Nanobody recognition of thiamine biosynthesis protein ThiS

Target, ThiS from Bacillota: MKEVNIKLCIPFKSEYTNKNIKFEVESSEEFEKKLIEFFFHNNLKEMIDSKTGFIKNIFAYVCNEKVYHNIKEIKLNNKNDLTIFAYILGG

Starting nanobody: QVQLVESGGGLVQPGGSLRLSCAASRSISSFVAVGWYRQAPGKERESVASHNSGRPPEYADSVKGRFTISRDNAKNTVYLQMNSLKPEDTAVYYCTTFTLTDLKFSWGQGTQVTVSS

In silico complex, binder last:
Amino acid sequence: MKEVNIKLCIPFKSEYTNKNIKFEVESSEEFEKKLIEFFFHNNLKEMIDSKTGFIKNIFAYVCNEKVYHNIKEIKLNNKNDLTIFAYILGG
Amino acid sequence: QVQLVESGGGLVQPGGSLRLSCAASRSISSFVAVGWYRQAPGKERESVASHNSGRPPEYADSVKGRFTISRDNAKNTVYLQMNSLKPEDTAVYYCTTFTLTDLKFSWGQGTQVTVSS
């Protein structure tokens, strides 16, 4: 099991993201599924593309001073500190 | 902590152009993301343009085709080129960035853009 500690940073939406979030996962694929479930259960459904069921392409993921734009590309260690951020573009 | 200072705002007629500048106190080559927000009187701030490192620039639908975000690493400056300006573009425009060293958003003080006859 790998530990992933998450900090969310979304401008003007910080009420969604003020908590430390911790997942225990075996793979990046499981991590993605748990993050999607977290968005659904925490009034953040707008972060999910309703047609694909995947996270909208509005996020960047910072891990070990490296930036990823696709959650599937993140190479997880045994313990990971991850900062996730986005600009939210409105209509 | 990075400091950002916007400039280049002003009064312009509809159809005109302006280029906003955002001077940074640190090298912008290390910025993970840069962006521009705006706030019109009586409205909430909204994202106008953003550029996450490693992805193409993204724009609000209302400005696509008219606005272009760019940066000049040698001048430590982020730009917003605004063409074909409309009265509804009237707002205070804010520059923002996200850096690896701070792991948070930094904001400028804003520059006023007024589009009026």
């Amino acid at each position: 099991m790998k530990e992933v500690n998450i900090k969310l940073c979304i401008p003007f939406k910080s009420e969604y993201t003020n908590k430390n979030i911790k997942f225990e996962v075996e793979s990046s694929e499981e991590f993605e599924k748990k993050l999607i479930e977290f968005f659904f259960h925490n009034n953040l459904k707008e972060m999910i593309d309703s047609k694909t069921g995947f996270i909208k392409n509005i996020f960047a993921y910072v891990c070990n001073e490296k930036v990823y734009h696709n959650i599937k590309e993140i190479k997880l260690n045994n313990k990971n500190d991850l900062t996730i951020f986005a600009y939210i573009l409105g209509g | 902590q990075v400091q950002l200072v916007e400039s280049g705002g002003g009064l312009v007629q509809p159809g005109g152009s302006l280029r906003l500048s955002c001077a940074a106190s640190r090298s912008i080559s290390s910025f993970v993301a840069v962006g521009w927000y705006r706030q019109a009187p009586g409205k909430e701030r909204e994202s106008v343009a953003s550029h996450n490192s490693g992805r193409p620039p993204e724009y609000a639908d209302s400005v696509k085709g008219r606005f272009t975000i760019s940066r000049d690493n040698a001048k430590n400056t982020v730009y917003l080129q605004m063409n074909s300006l409309k009265p509804e573009d009237t707002a205070v425009y804010y520059c923002t960035t996200f850096t690896l060293t701070d792991l948070k958003f930094s904001w400028g003080q804003g520059t006023q853009v007024t589009v009026s006859s």

The site spans target strands carrying Cys9, Val62, Val67 and Phe85, and loops carrying Pro11, Phe12, His69 and Tyr87. The binder meets it with all three CDRs and part of its framework. Numbering is sequential along each chain, with no antibody scheme.

The structures and effects described here are a model's predictions, plausible but unverified by measurement. Each variant mutates the template, the best binder so far.

(1) The first variant has glycine in place of CDR3's Thr96, which packs against target Tyr87. The mutation is computed to be strongly unfavorable, and no reliable binding arrangement emerges. Glycine probably both removes packing and loosens the base of the loop.

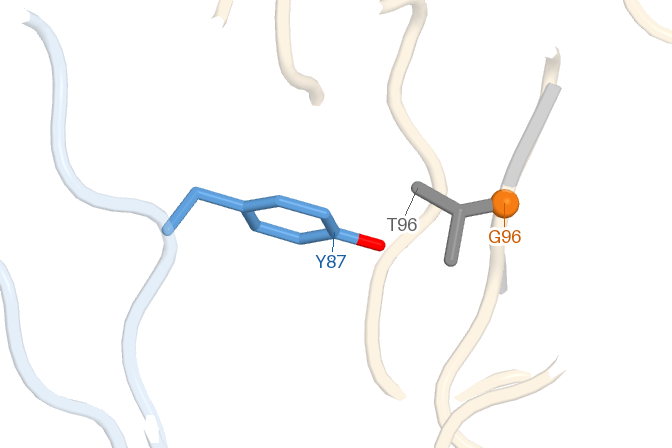
Glycine in place of Thr96 near target Tyr87, overlaid on the earlier pose, with the old side chain gray, the new orange and target residues blue. These views use one predicted model apiece and draw its polar contacts as dashes; only those that persist from model to model count as bonds in the text.

(2) CDR2 takes valine in place of both Asn52, which grazes target Ile58, His69, Phe85 and Tyr87, and Ser53, whose backbone hydrogen-bonds to target His69. The variant is predicted to bind better and becomes the template. Val52 packs against target Phe85 and Tyr87, while Val53 keeps the backbone bond. A nonpolar group plausibly suits those rings, though neither mutation is tested alone.

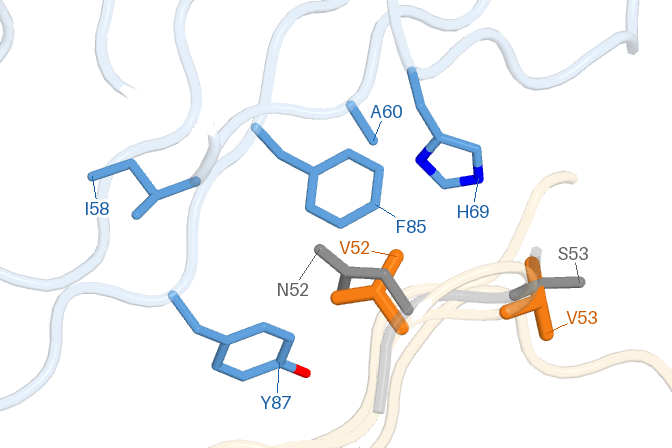
Valine in place of Asn52 and Ser53, with target His69, Phe85 and Tyr87.

(3) Arginine goes in place of CDR3's Leu100, which lies against target Val62 and Glu65. Predicted binding is essentially unchanged, and the template stays. Arg100 hydrogen-bonds to the backbone of target Glu65, perhaps offsetting the lost packing. Binder Arg55 also shifts its hydrogen bond from target Asn57 to the backbone of target Ile58.

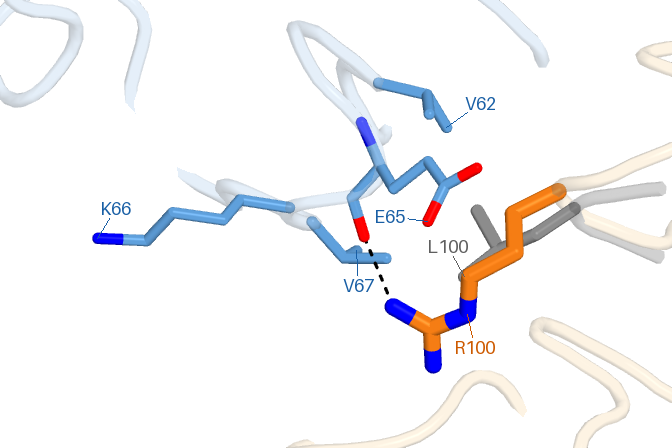
Arginine in place of Leu100, with target Val62, Glu65 and Val67.

(4) Histidine is put in place of CDR2's Glu58, which only brushes target Leu89. The calculation favors this variant, making it the template. His58 and binder Ser47 now pack against target Ile88, and Ser47 forms a backbone-to-backbone hydrogen bond with target Leu89, although binder Ala33 and Tyr37 lose some packing. A ring likely suits this nonpolar stretch better than a carboxylate does.

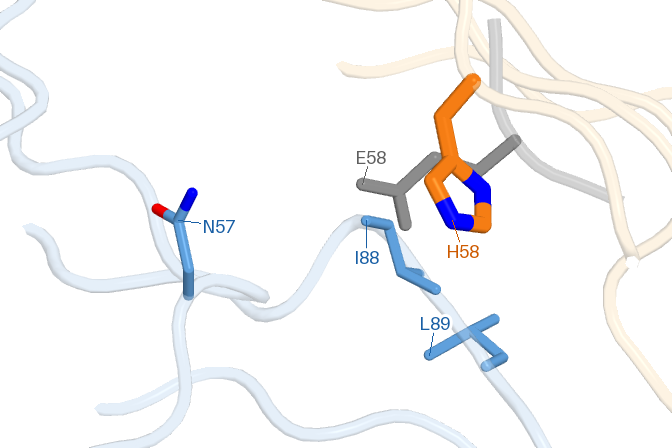
Histidine in place of Glu58, with target Ile88 and Leu89.

(5) This variant has valine in place of Ser50, leucine in place of Arg55 and Phe105, and threonine in place of Phe98. Ser50 grazes target Tyr87 and Ile88; Arg55 hydrogen-bonds to target Asn57 and Tyr87 and rests on His69. Both phenylalanines contact target Cys9 and Phe85. Predicted binding is much worse, with no dependable pose. Losing aromatic packing and hydrogen bonds together may be responsible.

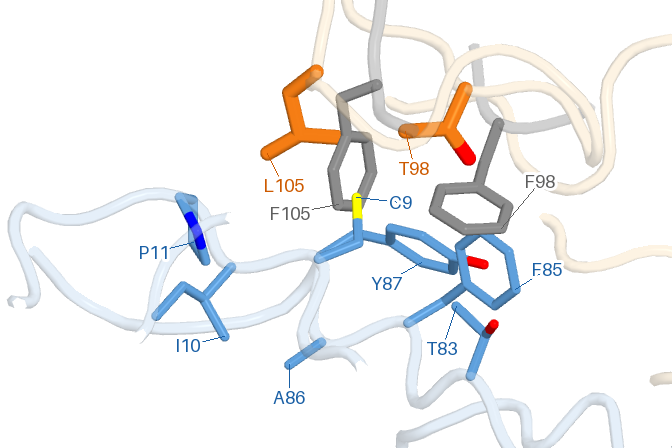
Leucine in place of Phe105 and threonine in place of Phe98, with target Cys9, Pro11 and Phe85.

(6) Valine in place of Ile28, a CDR1 residue without steady target contact, accompanies arginine in place of Leu100, which touches target Val62 and Glu65. The pair is strongly disfavored by the calculation. Arg100 again bonds to the target's Glu65 backbone, and Val28 stays uninvolved. Binder Arg55 gains packing on target Tyr87, while binder Ser47 leaves target Ile88. These small shifts hardly explain so large a penalty.

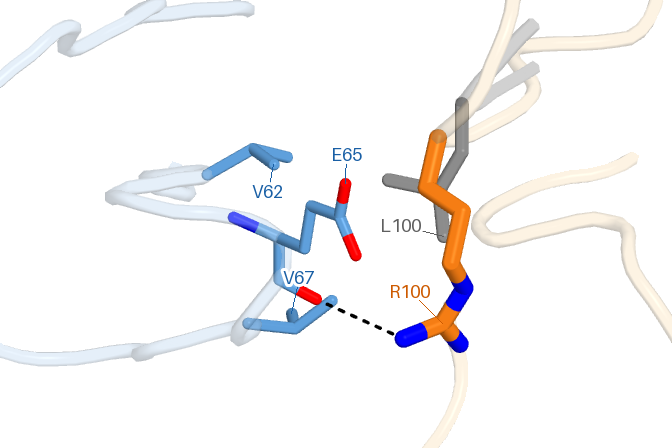
Arginine in place of Leu100, with target Val62, Glu65 and Val67.

(7) Arginine in place of Leu100, the residue against target Val62 and Glu65, is now tried alone. The variant is predicted to bind far worse. The bond to the target's Glu65 backbone forms, but binder Tyr37 and Arg45 lose target Phe12, and binder Ser47 loses target Ile88. The mutation was neutral before His58 arrived, so its effect appears to depend on how the whole binder sits.

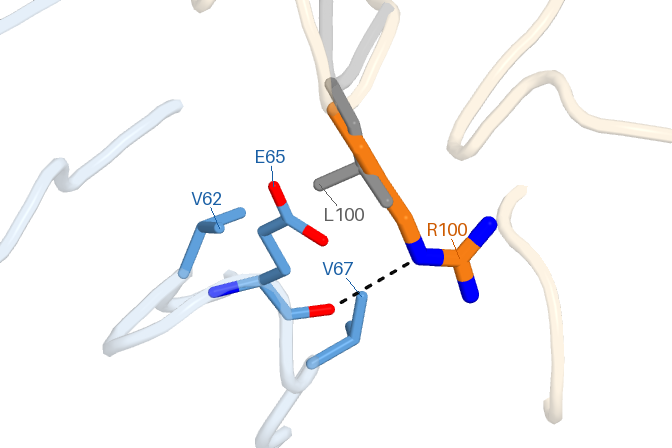
Arginine in place of Leu100, beside target Val62 and Glu65.

(8) Next come glycine in place of Ser50, histidine in place of Arg55, asparagine in place of Phe98 and tryptophan in place of Leu103. The first three touch the target as in variant 5; Leu103 packs against target Thr83 and bonds through its backbone to target Lys7. The set is computed to be highly unfavorable, leaving the pose uncertain. Polar asparagine may suit target Phe85 poorly, but blame cannot be apportioned.

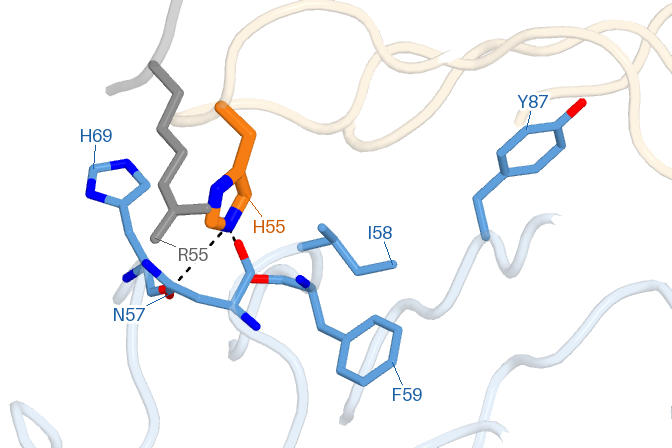
Histidine in place of Arg55, with target Asn57, His69 and Tyr87.

(9) Valine in place of Ile28 and arginine in place of Leu100 return, with leucine in place of Val32 and serine in place of Thr99. Val32 contacts target Val67 and Phe85, Leu100 contacts target Val62 and Glu65, and the others have no steady partner. The combination is computed to be favorable and becomes the template. Leu32 additionally reaches target Val62, and Arg100 bonds to the target's Glu65 backbone. Binder Ser50 gains a hydrogen bond to the backbone of target Tyr87. Leu32 may replace the packing that Leu100 supplied, but Ser99 also distinguishes this variant from variant 6.

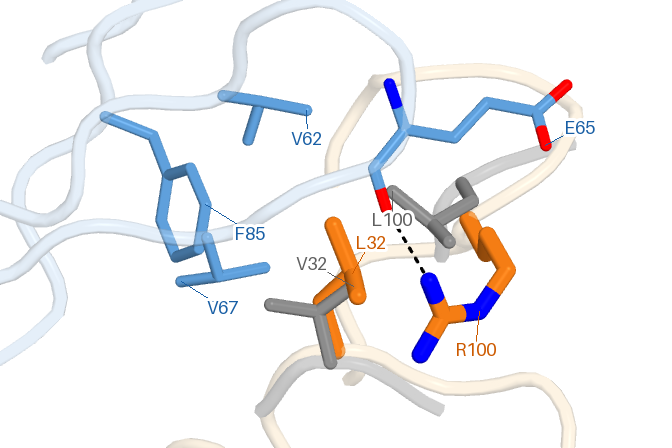
Leucine in place of Val32 and arginine in place of Leu100, with target Val62, Glu65, Val67 and Phe85.

(10) The mutations are proline in place of Arg55, leucine in place of Arg100, methionine in place of Leu103 and arginine in place of Phe105. The old residues engage, respectively, target His69 and Tyr87; Glu65; Lys7 and Thr83; and Cys9, Pro11 and Phe85. The calculation heavily disfavors the variant and finds no convincing pose. Burying charge at binder position 105 is one possible cause.

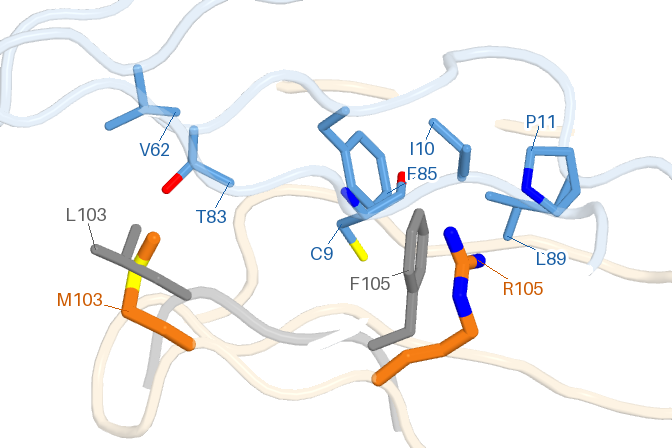
Arginine in place of Phe105 and methionine in place of Leu103, with target Cys9, Pro11, Thr83 and Phe85.

(11) Histidine alone goes in place of Phe105, which packs against target Cys9, Pro11 and Phe85. Binding is predicted to be much worse. His105 contacts target Leu89 instead, while binder Ala33 loses target Phe85 and binder Tyr37 and Arg45 lose target Phe12. The smaller, polar ring seems unable to anchor this hydrophobic patch.

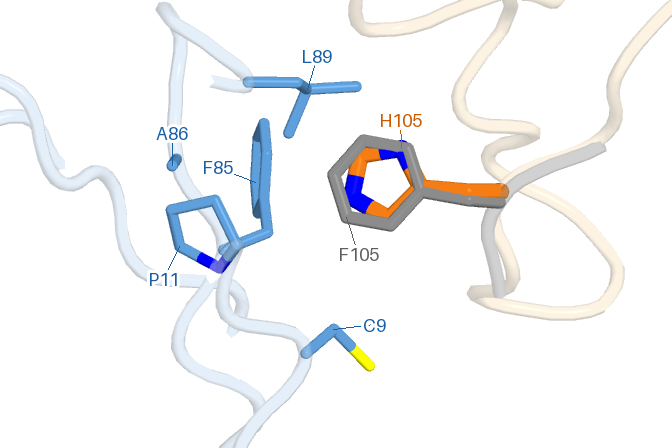
Histidine in place of Phe105, with target Cys9, Pro11, Phe85 and Leu89.

(12) This variant carries phenylalanine in place of Leu32, lysine in place of Arg55, threonine in place of Asp102 and isoleucine in place of Leu103. Leu32 contacts target Val62, Val67 and Phe85; Arg55, target His69 and Tyr87; Leu103, target Lys7 and Thr83; Asp102 skims target Lys7. The result is computed to be very unfavorable, without a trustworthy pose. Phe32 might crowd its neighbors, though it is not tested separately.

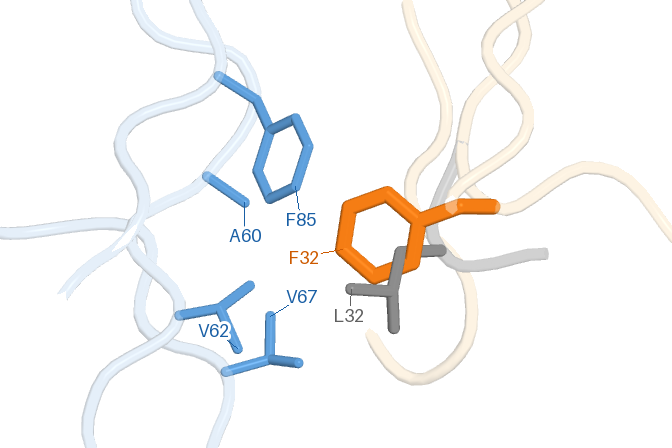
Phenylalanine in place of Leu32, with target Val62, Val67 and Phe85.

(13) Isoleucine in place of Val34, which has no steady target contact, joins tryptophan in place of Phe105, which lies on target Cys9, Pro11 and Phe85. This pair is predicted to bind far worse. Trp105 only grazes target Cys9, Phe85 and Ala86, and binder Ser47 loses packing on target Leu89. The larger ring probably fits badly, although Ile34 could also disturb the binder's core.

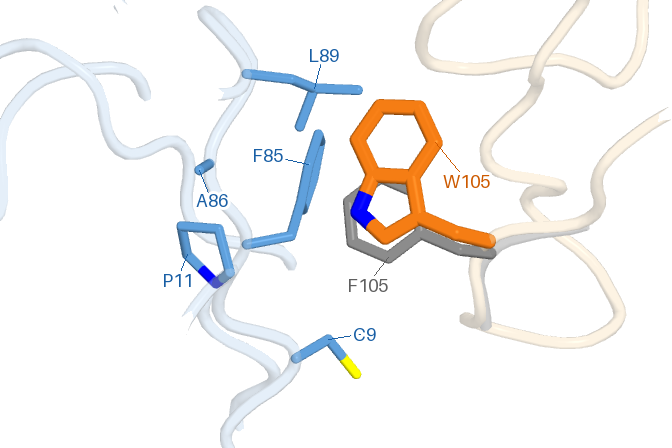
Tryptophan in place of Phe105, with target Cys9, Phe85 and Ala86.

(14) Valine is put in place of Leu103, which meets target Lys7 and Thr83, and tyrosine in place of Phe105, which meets target Cys9, Pro11 and Phe85. The calculation strongly disfavors these mutations, and the pose is unresolved. Either a buried hydroxyl or valine's shorter reach could be responsible.

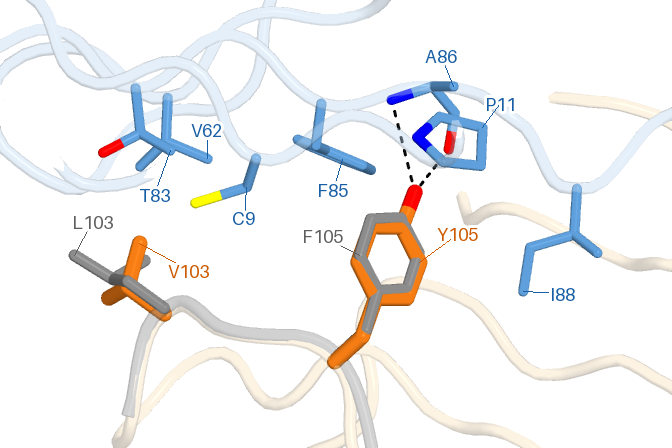
Tyrosine in place of Phe105 and valine in place of Leu103, with target Cys9, Pro11, Thr83 and Phe85.

(15) Phenylalanine goes in place of Ser50, which hydrogen-bonds to the backbone of target Tyr87. The variant is predicted to bind worse. Phe50 packs against that tyrosine, but the bond disappears, and binder Leu32 and Val52 lose target Phe85. The added bulk apparently displaces useful contacts.

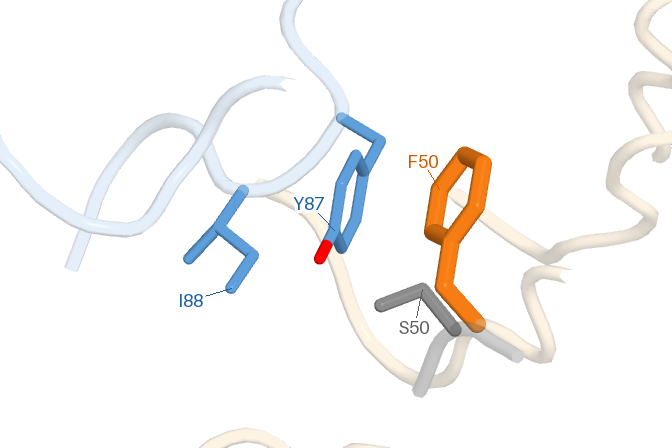
Phenylalanine in place of Ser50, with target Tyr87 and Ile88.

(16) Here the binder has phenylalanine in place of Leu32, valine in place of Ala33, isoleucine in place of Phe98 and tyrosine in place of Arg100. The first three old residues all contact target Phe85, and Arg100 bonds to the target's Glu65 backbone. The set is computed to be markedly unfavorable, with no credible pose. Reshaping several neighbors of one target ring may spoil their joint fit.

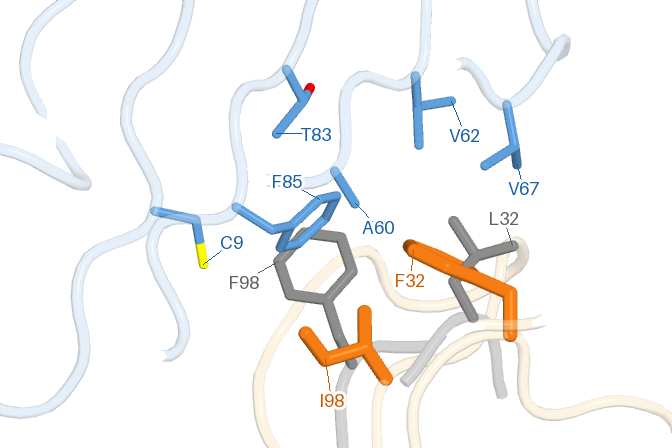
Phenylalanine in place of Leu32 and isoleucine in place of Phe98, with target Cys9, Val62, Val67 and Phe85.

(17) Methionine in place of Ser50 is paired with phenylalanine in place of Arg55. Both old residues hydrogen-bond to target Tyr87, and Arg55 also rests on target His69. Predicted binding falls sharply. Met50 packs against target Tyr87 and Phe55 against target His69, but both bonds vanish, and binder Val53 leaves target Val67. Packing alone seems a poor substitute for these polar contacts.

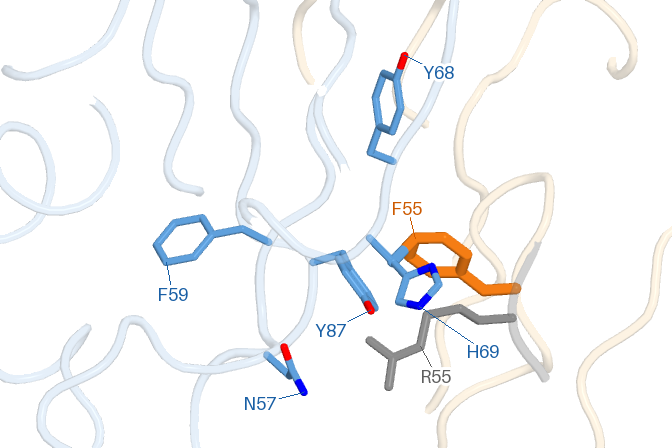
Phenylalanine in place of Arg55, with target Asn57, His69 and Tyr87.

The best design is variant 9, which has a confidently modelled interface and is predicted to bind far better than the starting nanobody. It carries Val28, Leu32, Val52, Val53, His58, Ser99 and Arg100.

Final nanobody: QVQLVESGGGLVQPGGSLRLSCAASRSVSSFLAVGWYRQAPGKERESVASHVVGRPPHYADSVKGRFTISRDNAKNTVYLQMNSLKPEDTAVYYCTTFSRTDLKFSWGQGTQVTVSS

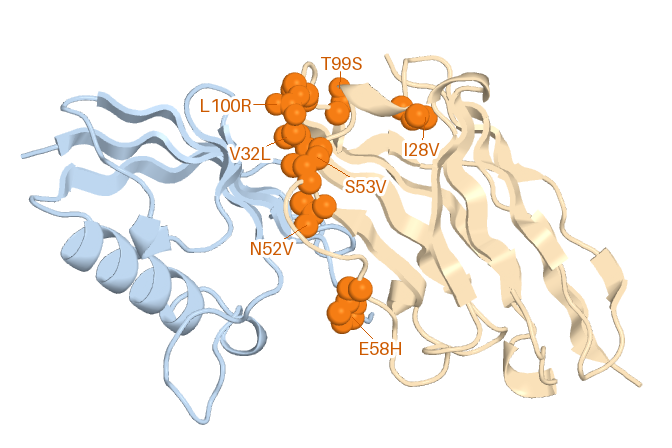
The final complex, with the target pale blue, the binder pale orange and side chains that differ from the start as orange spheres.

The predictions favor a close hydrophobic fit around target Phe85, supplied by binder Leu32, Ala33, Val52, Phe98 and Phe105. Phenylalanine at 105 has the clearest support, since every variant replacing it fares much worse in the calculation. Binder Tyr37, Arg45 and Trp107 cover target Phe12, and histidine is preferred to glutamate at binder position 58, beside target Ile88.

Target Tyr87 appears to want hydrogen-bonding partners as well: a small serine at binder position 50 and arginine at 55, though the latter is never mutated alone. Backbone bonds from binder positions 47, 53 and 103 complete the interface, and Arg100 is supported only together with its companion mutations. The predictions advise against glycine at 96, bulk at 50, polar or oversized side chains at 105, and replacing several established contacts at once.